# Fitting a helical minibinder to centromere protein X

This site on feline centromere protein X posed a problem of shape and water exclusion. It presented mostly nonpolar helical side chains, a few charges and a short loop with exposed backbone. A binder had to cover the oily surface while accommodating the polar groups around it.

Target sequence: MEGTSGGFRKELVGKLLQLHFKDDKTKVSGDALRLMAELLKIFVVEAAIRSVRQAQAEDLALVDVDQLEKVLPQLLLDF

Starting binder: ESLADAIKELFELIQEDINDLIEEIEESPDDSEEKRLLLQAVRVIKRFLERLFERQLRRAEEEEEEEEQ

Folding the sequences together gives this model.
């Protein structure tokens, strides 16, 4: 399992199921916010990795908003 | 709960998670260029998200003020 890009998406699905399995109707909105926060964390990690790769491909010593803006369109399609 | 309250709660959760991520990367024993770039990237994204959430919170508060008038 560790050799595929699909492993990352499987981990995401597993986290979503774990949050849902904690289901308590009095906490549905709180569970939704926790799920959104986990998805955003995963998105941030992926965006950061791609921004670093973009800066390296451009032979830059810095990562700036420009690199983030260049990787966001494809990242959004891949999610 | 209100939209503004939900935005504040989500922002607090994300800030905590991003700060934990930065701390985890900083605790890594390597001192590589890749570590430095990764920290920089996460800080750029953190600043971007802070501005985005602040804008969304202000819009929600403005919408509430308009309904009162």
């Amino acid at each position: 399992m560790e050799g595929t890009s699909g492993g990352f998406r499987k981990e995401l699905v597993g986290k979503l199921l774990q949050l849902h399995f904690k289901d308590d109707k009095t906490k549905v909105s709180g569970d939704a916010l926790r799920l959104m926060a986990e998805l955003l964390k995963i998105f941030v990690v992926e965006a950061a990795i791609r921004s670093v790769r973009q800066a390296q491909a451009e032979d830059l010593a810095l990562v700036d908003v420009d690199q983030l803006e260049k990787v966001l369109p494809q990242l959004l399609l891949d999610f | 709960e209100s939209l503004a309250d939900a935005i504040k709660e989500l922002f607090e959760l994300i800030q905590e998670d991003i700060n934990d991520l930065i701390e985890e990367i900083e605790e890594s024993p390597d001192d590589s260029e890749e570590k430095r770039l990764l920290l920089q990237a996460v800080r750029v994204i953190k600043r971007f998200l802070e501005r985005l959430f602040e804008r969304q919170l202000r819009r929600a508060e403005e919408e509430e003020e308009e309904e009162e008038q």

The 69-residue binder laid two helices against this surface. Every structure here, and every gain, loss or tie, was a computational estimate rather than a measurement. Each variant was made from, and compared with, the best design so far, called the parent. Residues belong to the binder unless marked as the target's.

## E34P+L37A

In helix 2, E34 grazed target Q56, while L37 rested against target V52, L62 and V63. The predicted effect on binding was a large reduction, and the pair was dropped. The binder could no longer be placed reliably. Alanine may have been too short to replace leucine, or proline may have disturbed the helix.

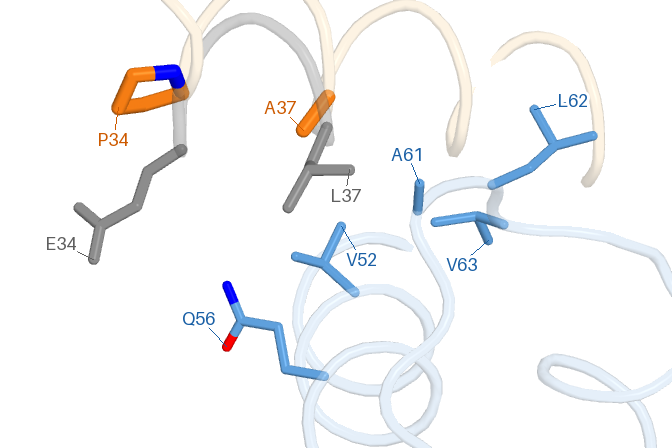
E34P+L37A, with old side chains in gray, new ones in orange, and target V52, Q56, A61, L62 and V63 in blue. Here and below, any dashes link polar atoms that lie close in one sampled model; the text goes by what most predictions agree on, which may be fewer bonds.

## D30G

D30 lay in the loop between the helices, without a lasting target contact. By the model's reckoning, this variant bound about as well as the parent, which was retained. Glycine found no partner either. Elsewhere, L38 gained target I49 while L10 lost target M36, A37 and L40, apparently with little net consequence.

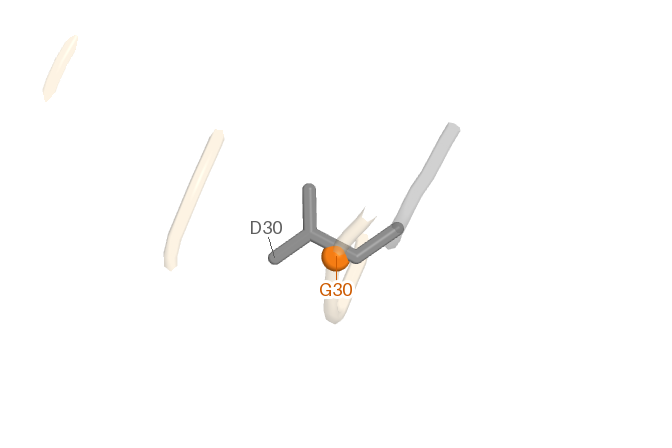
D30G, with the old binder laid onto the new pose and no target residue close enough to draw.

## L10M+D17P+R36T+V44Q

In helix 1, L10 touched target M36, A37 and L40, and D17 lay against target K41, near target E38. In helix 2, R36 hydrogen-bonded to the backbone of target A61, and V44 met target D64 and V65. Once all four were changed, binding was expected to fall sharply, and the parent stayed. No dependable complex emerged. Proline within a helix was a natural suspect, since it cannot donate a backbone hydrogen bond, but any of the changes could have contributed.

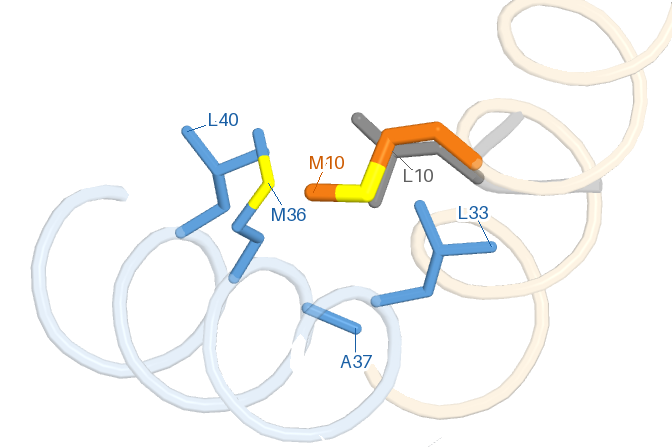
L10M laid onto the parent's pose, beside target L33, M36, A37 and L40.

## L37N

This change altered only L37, the leucine against target V52, L62 and V63. With L37N, the modelled binder appeared to hold far less tightly, so leucine remained. The variant had no convincing placement. Asparagine carries its polar amide close to the backbone and probably lacked the nonpolar reach to cover target V52.

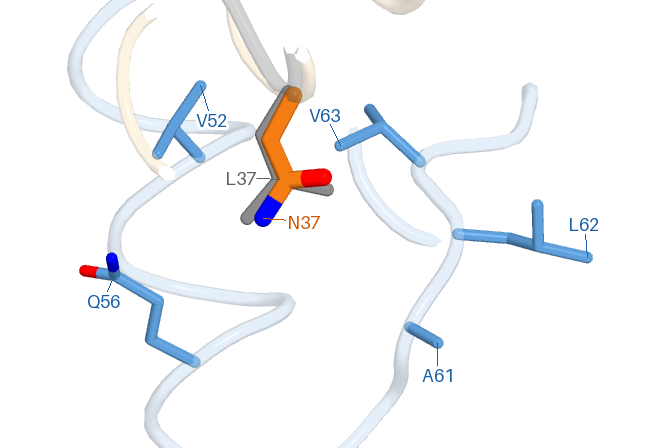
L37N laid onto the parent's pose, near target V52, Q56, A61, L62 and V63.

## Q40N

Q40 in helix 2 leaned on target L62 and hydrogen-bonded to the backbone of target V63. The prediction read as a probable gain in affinity, and this variant became the parent. N40 kept the hydrogen bond and also nestled against target V63, while L37 traded that residue for target Q56. An amide one methylene shorter may have held the loop with less flexibility to give up.

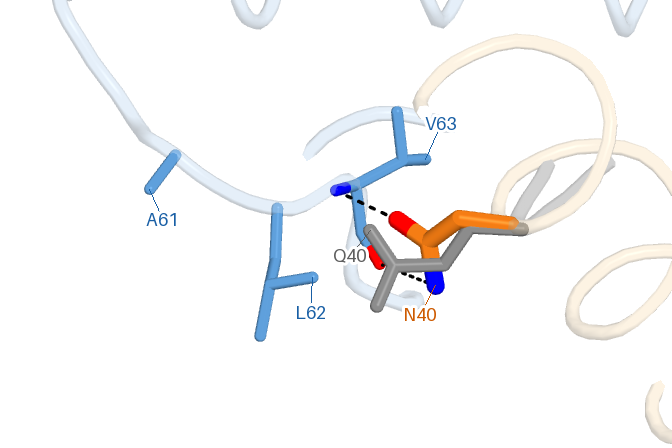
Q40N beside target A61, L62 and V63.

## L13F+D17T

In helix 1, L13 touched target L33 and A37, while D17 met target K41 and sat near the like charge of target E38. The computed effect on binding was an improvement, and both changes were carried forward.

F13 covered target M36 and A37, and T17 met target A37, L40 and K41. L21 and V42 gained target V44, and E24 formed a salt bridge with target K41, although E9 and L10 lost contacts. Relief of charge repulsion and a broader aromatic surface were both plausible causes, but neither was tested alone.

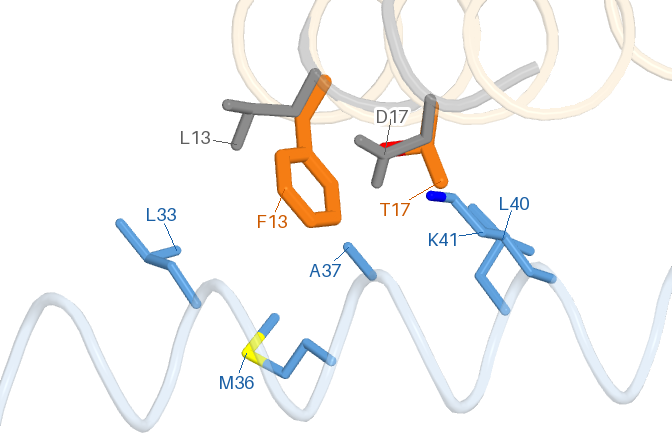
L13F+D17T, with the old binder laid onto the new pose, near target L33, M36, A37, L40 and K41.

## N40S

In this parent, N40 touched target L62 and V63 and hydrogen-bonded to the latter's backbone. By the model's reckoning, N40S was a much weaker binder, and it was discarded. Serine only brushed target V63, and binder V44 lost contact with that residue. The hydroxyl probably could not reach far enough to preserve the bond.

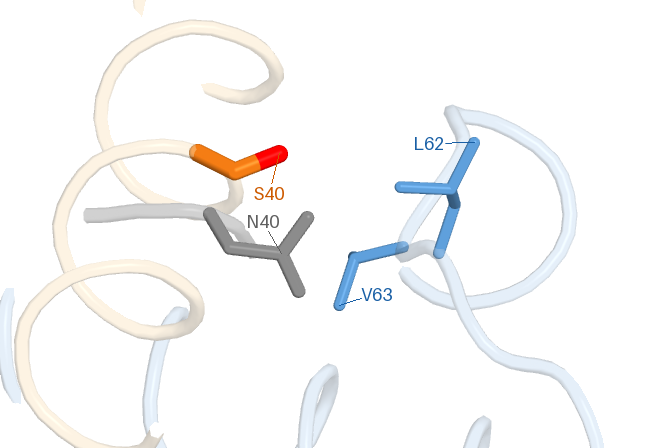
N40S beside target L62 and V63.

## N40I+A41I

N40 held the target loop, and its neighbor A41 sat against target A48 and V63. Once both became isoleucine, binding was expected to decrease greatly, so the parent stood. No trustworthy arrangement was found. Isoleucine could not supply the side-chain hydrogen bond at position 40 and may have crowded position 41; this pair did not separate those effects.

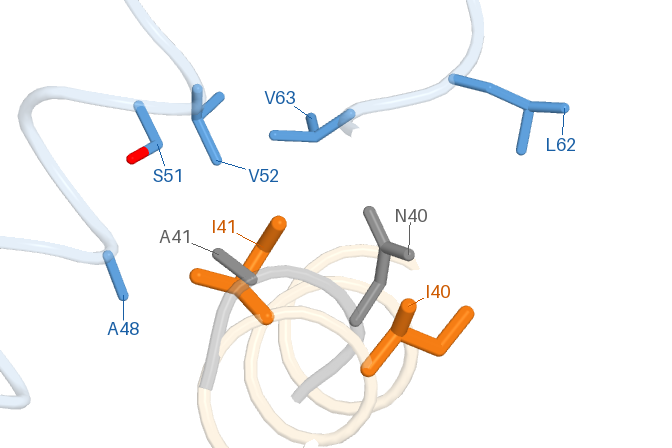
N40I+A41I near target A48, S51, V52, L62 and V63.

## L3E+E27A+F48Y+F53L

L3 and E27 in helix 1 and F53 in helix 2 had no steady target partners, whereas F48 in helix 2 touched target L68 and L72. With these changes, the binder was predicted to hold more tightly, and it became the parent.

Y48 kept both contacts and added target V65 and E69, while the other three positions stayed off the interface. Tyrosine, a nonpolar ring with a polar tip, plausibly suited this partly charged patch, though its contribution was not isolated.

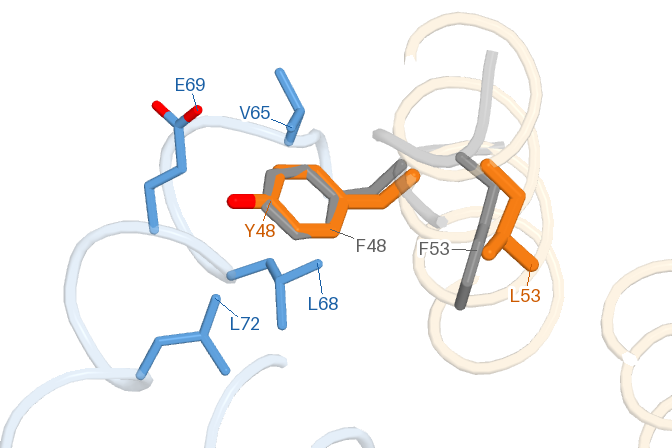
F48Y and F53L, with target V65, L68, E69 and L72.

## I45V

I45 in helix 2 sat among target V44, A47, A48 and L68. The estimated effect on binding was about neutral, and isoleucine was kept. Valine lost target A48 but held the others, and binder V44 picked up target L68, perhaps compensating for the missing carbon.

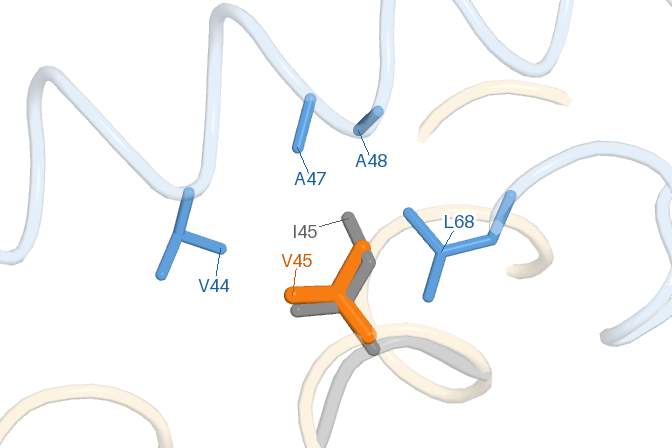
I45V among target V44, A47, A48 and L68.

## D20E+L37Q

D20 in helix 1 scarcely reached target K41, and L37 now rested on target V52. The model rated this variant about as good a binder as the parent, which stayed. E20 formed a salt bridge with target K41, and Q37 still touched target V52. N40 lost its packing against target V63, and binder V44 lost target V65. Glutamine's extra methylene may have supplied reach that asparagine lacked at position 37, although the parents differed.

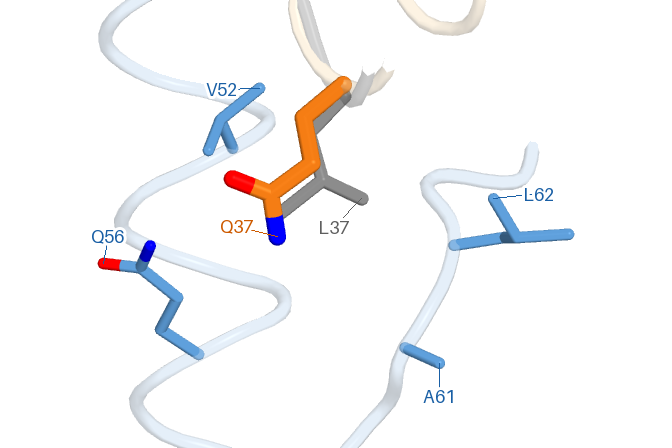
L37Q near target V52, Q56, A61 and L62.

## D20E

Here D20, with its glancing contact on target K41, was changed alone. Binding was expected to stay roughly level, and the change was not adopted. The salt bridge formed again. Exposed ion pairs often barely repay the cost of shedding water, and E24 already paired with this lysine, so another partner may have added little.

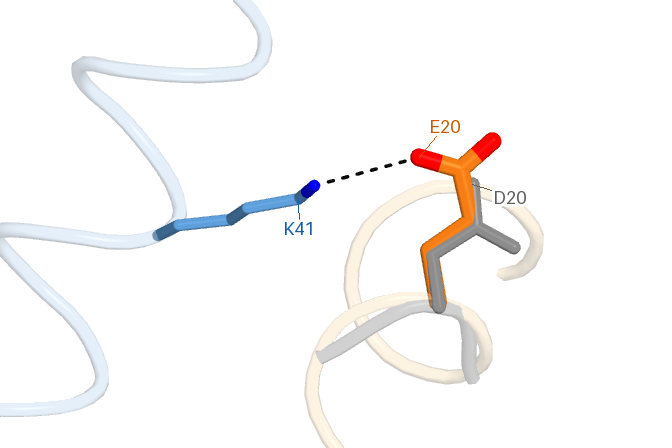
D20E beside target K41.

## A41I

The methyl group of A41 fitted against target A48 and V63. With A41I alone, the modelled binder appeared to hold far less tightly, and alanine stayed. No reliable complex resulted, suggesting that a bulky, branched side chain wedged the partners apart. This change could have sufficed to explain the N40I+A41I result.

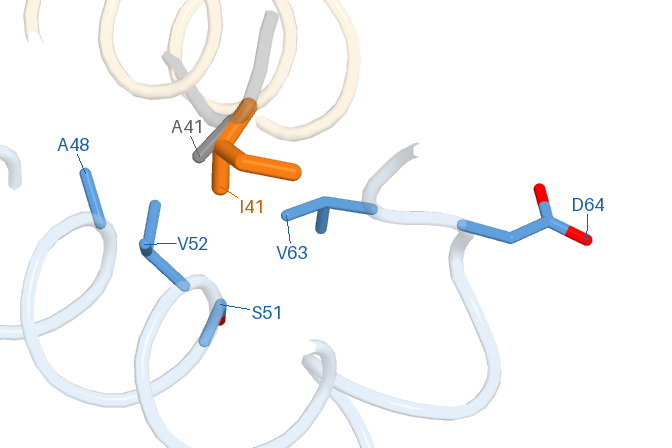
A41I laid onto the parent's pose, among target A48, S51, V52, V63 and D64.

## D20E+E65A

D20 skimmed target K41, while E65, near the end of helix 2, had no regular target contact. The prediction read as probably no real difference in affinity, leaving the parent in place. E20 again paired with target K41, and A65 remained off the interface, consistent with the result for D20E alone.

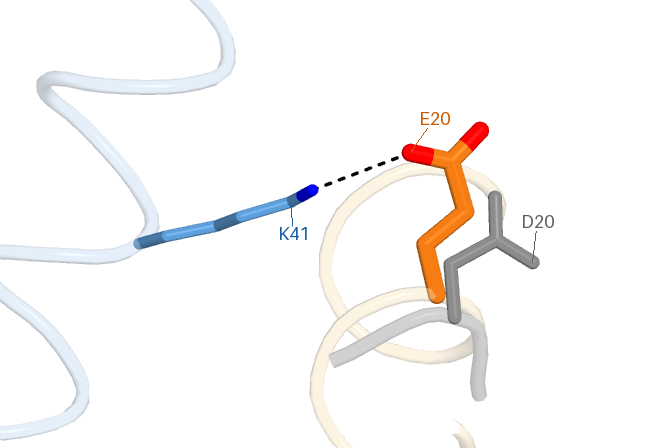
The D20E change of this pair, with target K41.

## A41S+V44F

A41 faced target A48 and V63, and binder V44, a helical turn along, lay against target V63, D64 and V65. The predicted effect on binding was a severe reduction, and neither change was kept. The binder's position became uncertain. Serine may have buried an unpaired hydroxyl, or phenylalanine may have crowded the target loop.

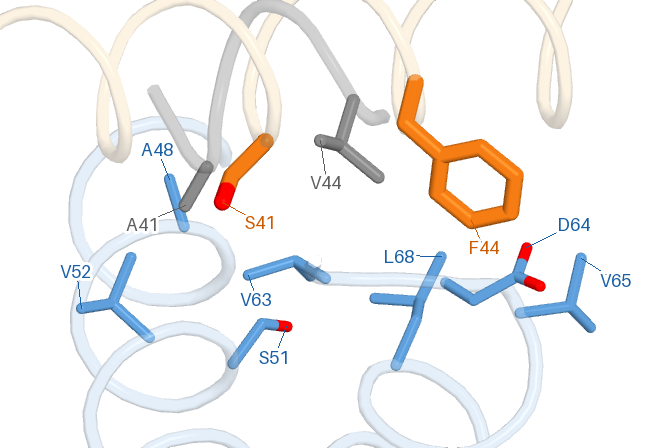
A41S+V44F near target A48, V63, D64, V65 and L68.

## E24P+R36M+L38F+Y48M

E24 in helix 1 paired with target K41. In helix 2, R36 grazed target A61 and L62, L38 touched target A48, and Y48 covered target V65, L68, E69 and L72. By the model's reckoning, this variant was a weaker binder, and it was set aside.

P24 and M36 had no steady partners, and M48 retained only target L68 and L72, although F38 spread across target V45, A48 and I49. L21 also lost target K41, and binder V44 lost target V63. The missing salt bridge and ring may have outweighed any added packing, but no single change could be blamed.

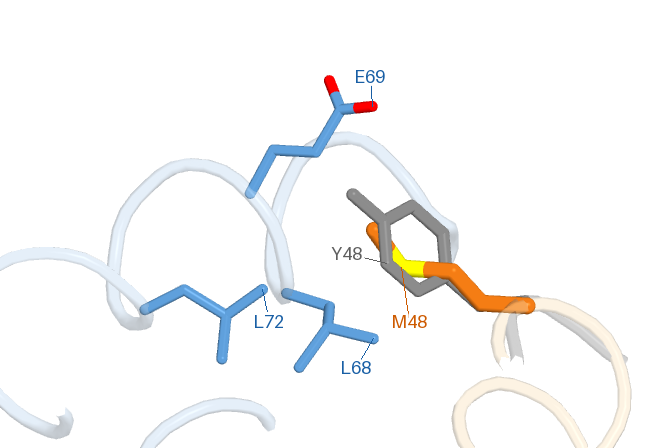
Y48M, with the old binder laid onto the new pose, beside target L68, E69 and L72.

## The resulting design

The best design carried L3E+L13F+D17T+E27A+Q40N+F48Y+F53L. It was predicted to bind far better than the start, with a confidently modelled interface.

Final binder: ESEADAIKELFEFIQETINDLIEEIEASPDDSEEKRLLLNAVRVIKRYLERLLERQLRRAEEEEEEEEQ

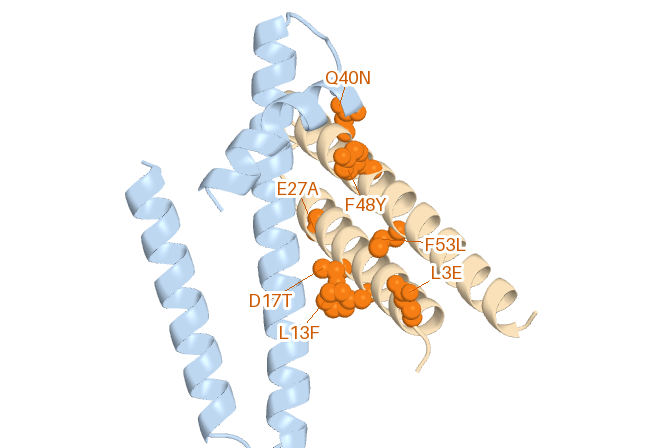
The whole final complex, with the target pale blue, the binder pale orange and side chains that differ from the start as orange spheres.

## What this target wants

On helix 2, the predictions favored asparagine at position 40, bonded to the backbone of target V63, beside a small alanine at 41. Valine at 44 and isoleucine or valine at 45 continued the nonpolar face. Position 37 seemed to need the reach of leucine or glutamine, and tyrosine at 48, introduced with other changes, spanned the patch from target V65 to L72.

On helix 1, they favored F13 and T17 together around target A37. I14, I18 and L21 supplied nonpolar packing, and E24 paired with target K41. An additional salt bridge to that lysine brought no predicted benefit.

The predictions argued against serine at 40, bulk at 41 and asparagine at 37. Helical prolines and glutamine or phenylalanine at binder position 44 also warranted caution, though they appeared only alongside other changes.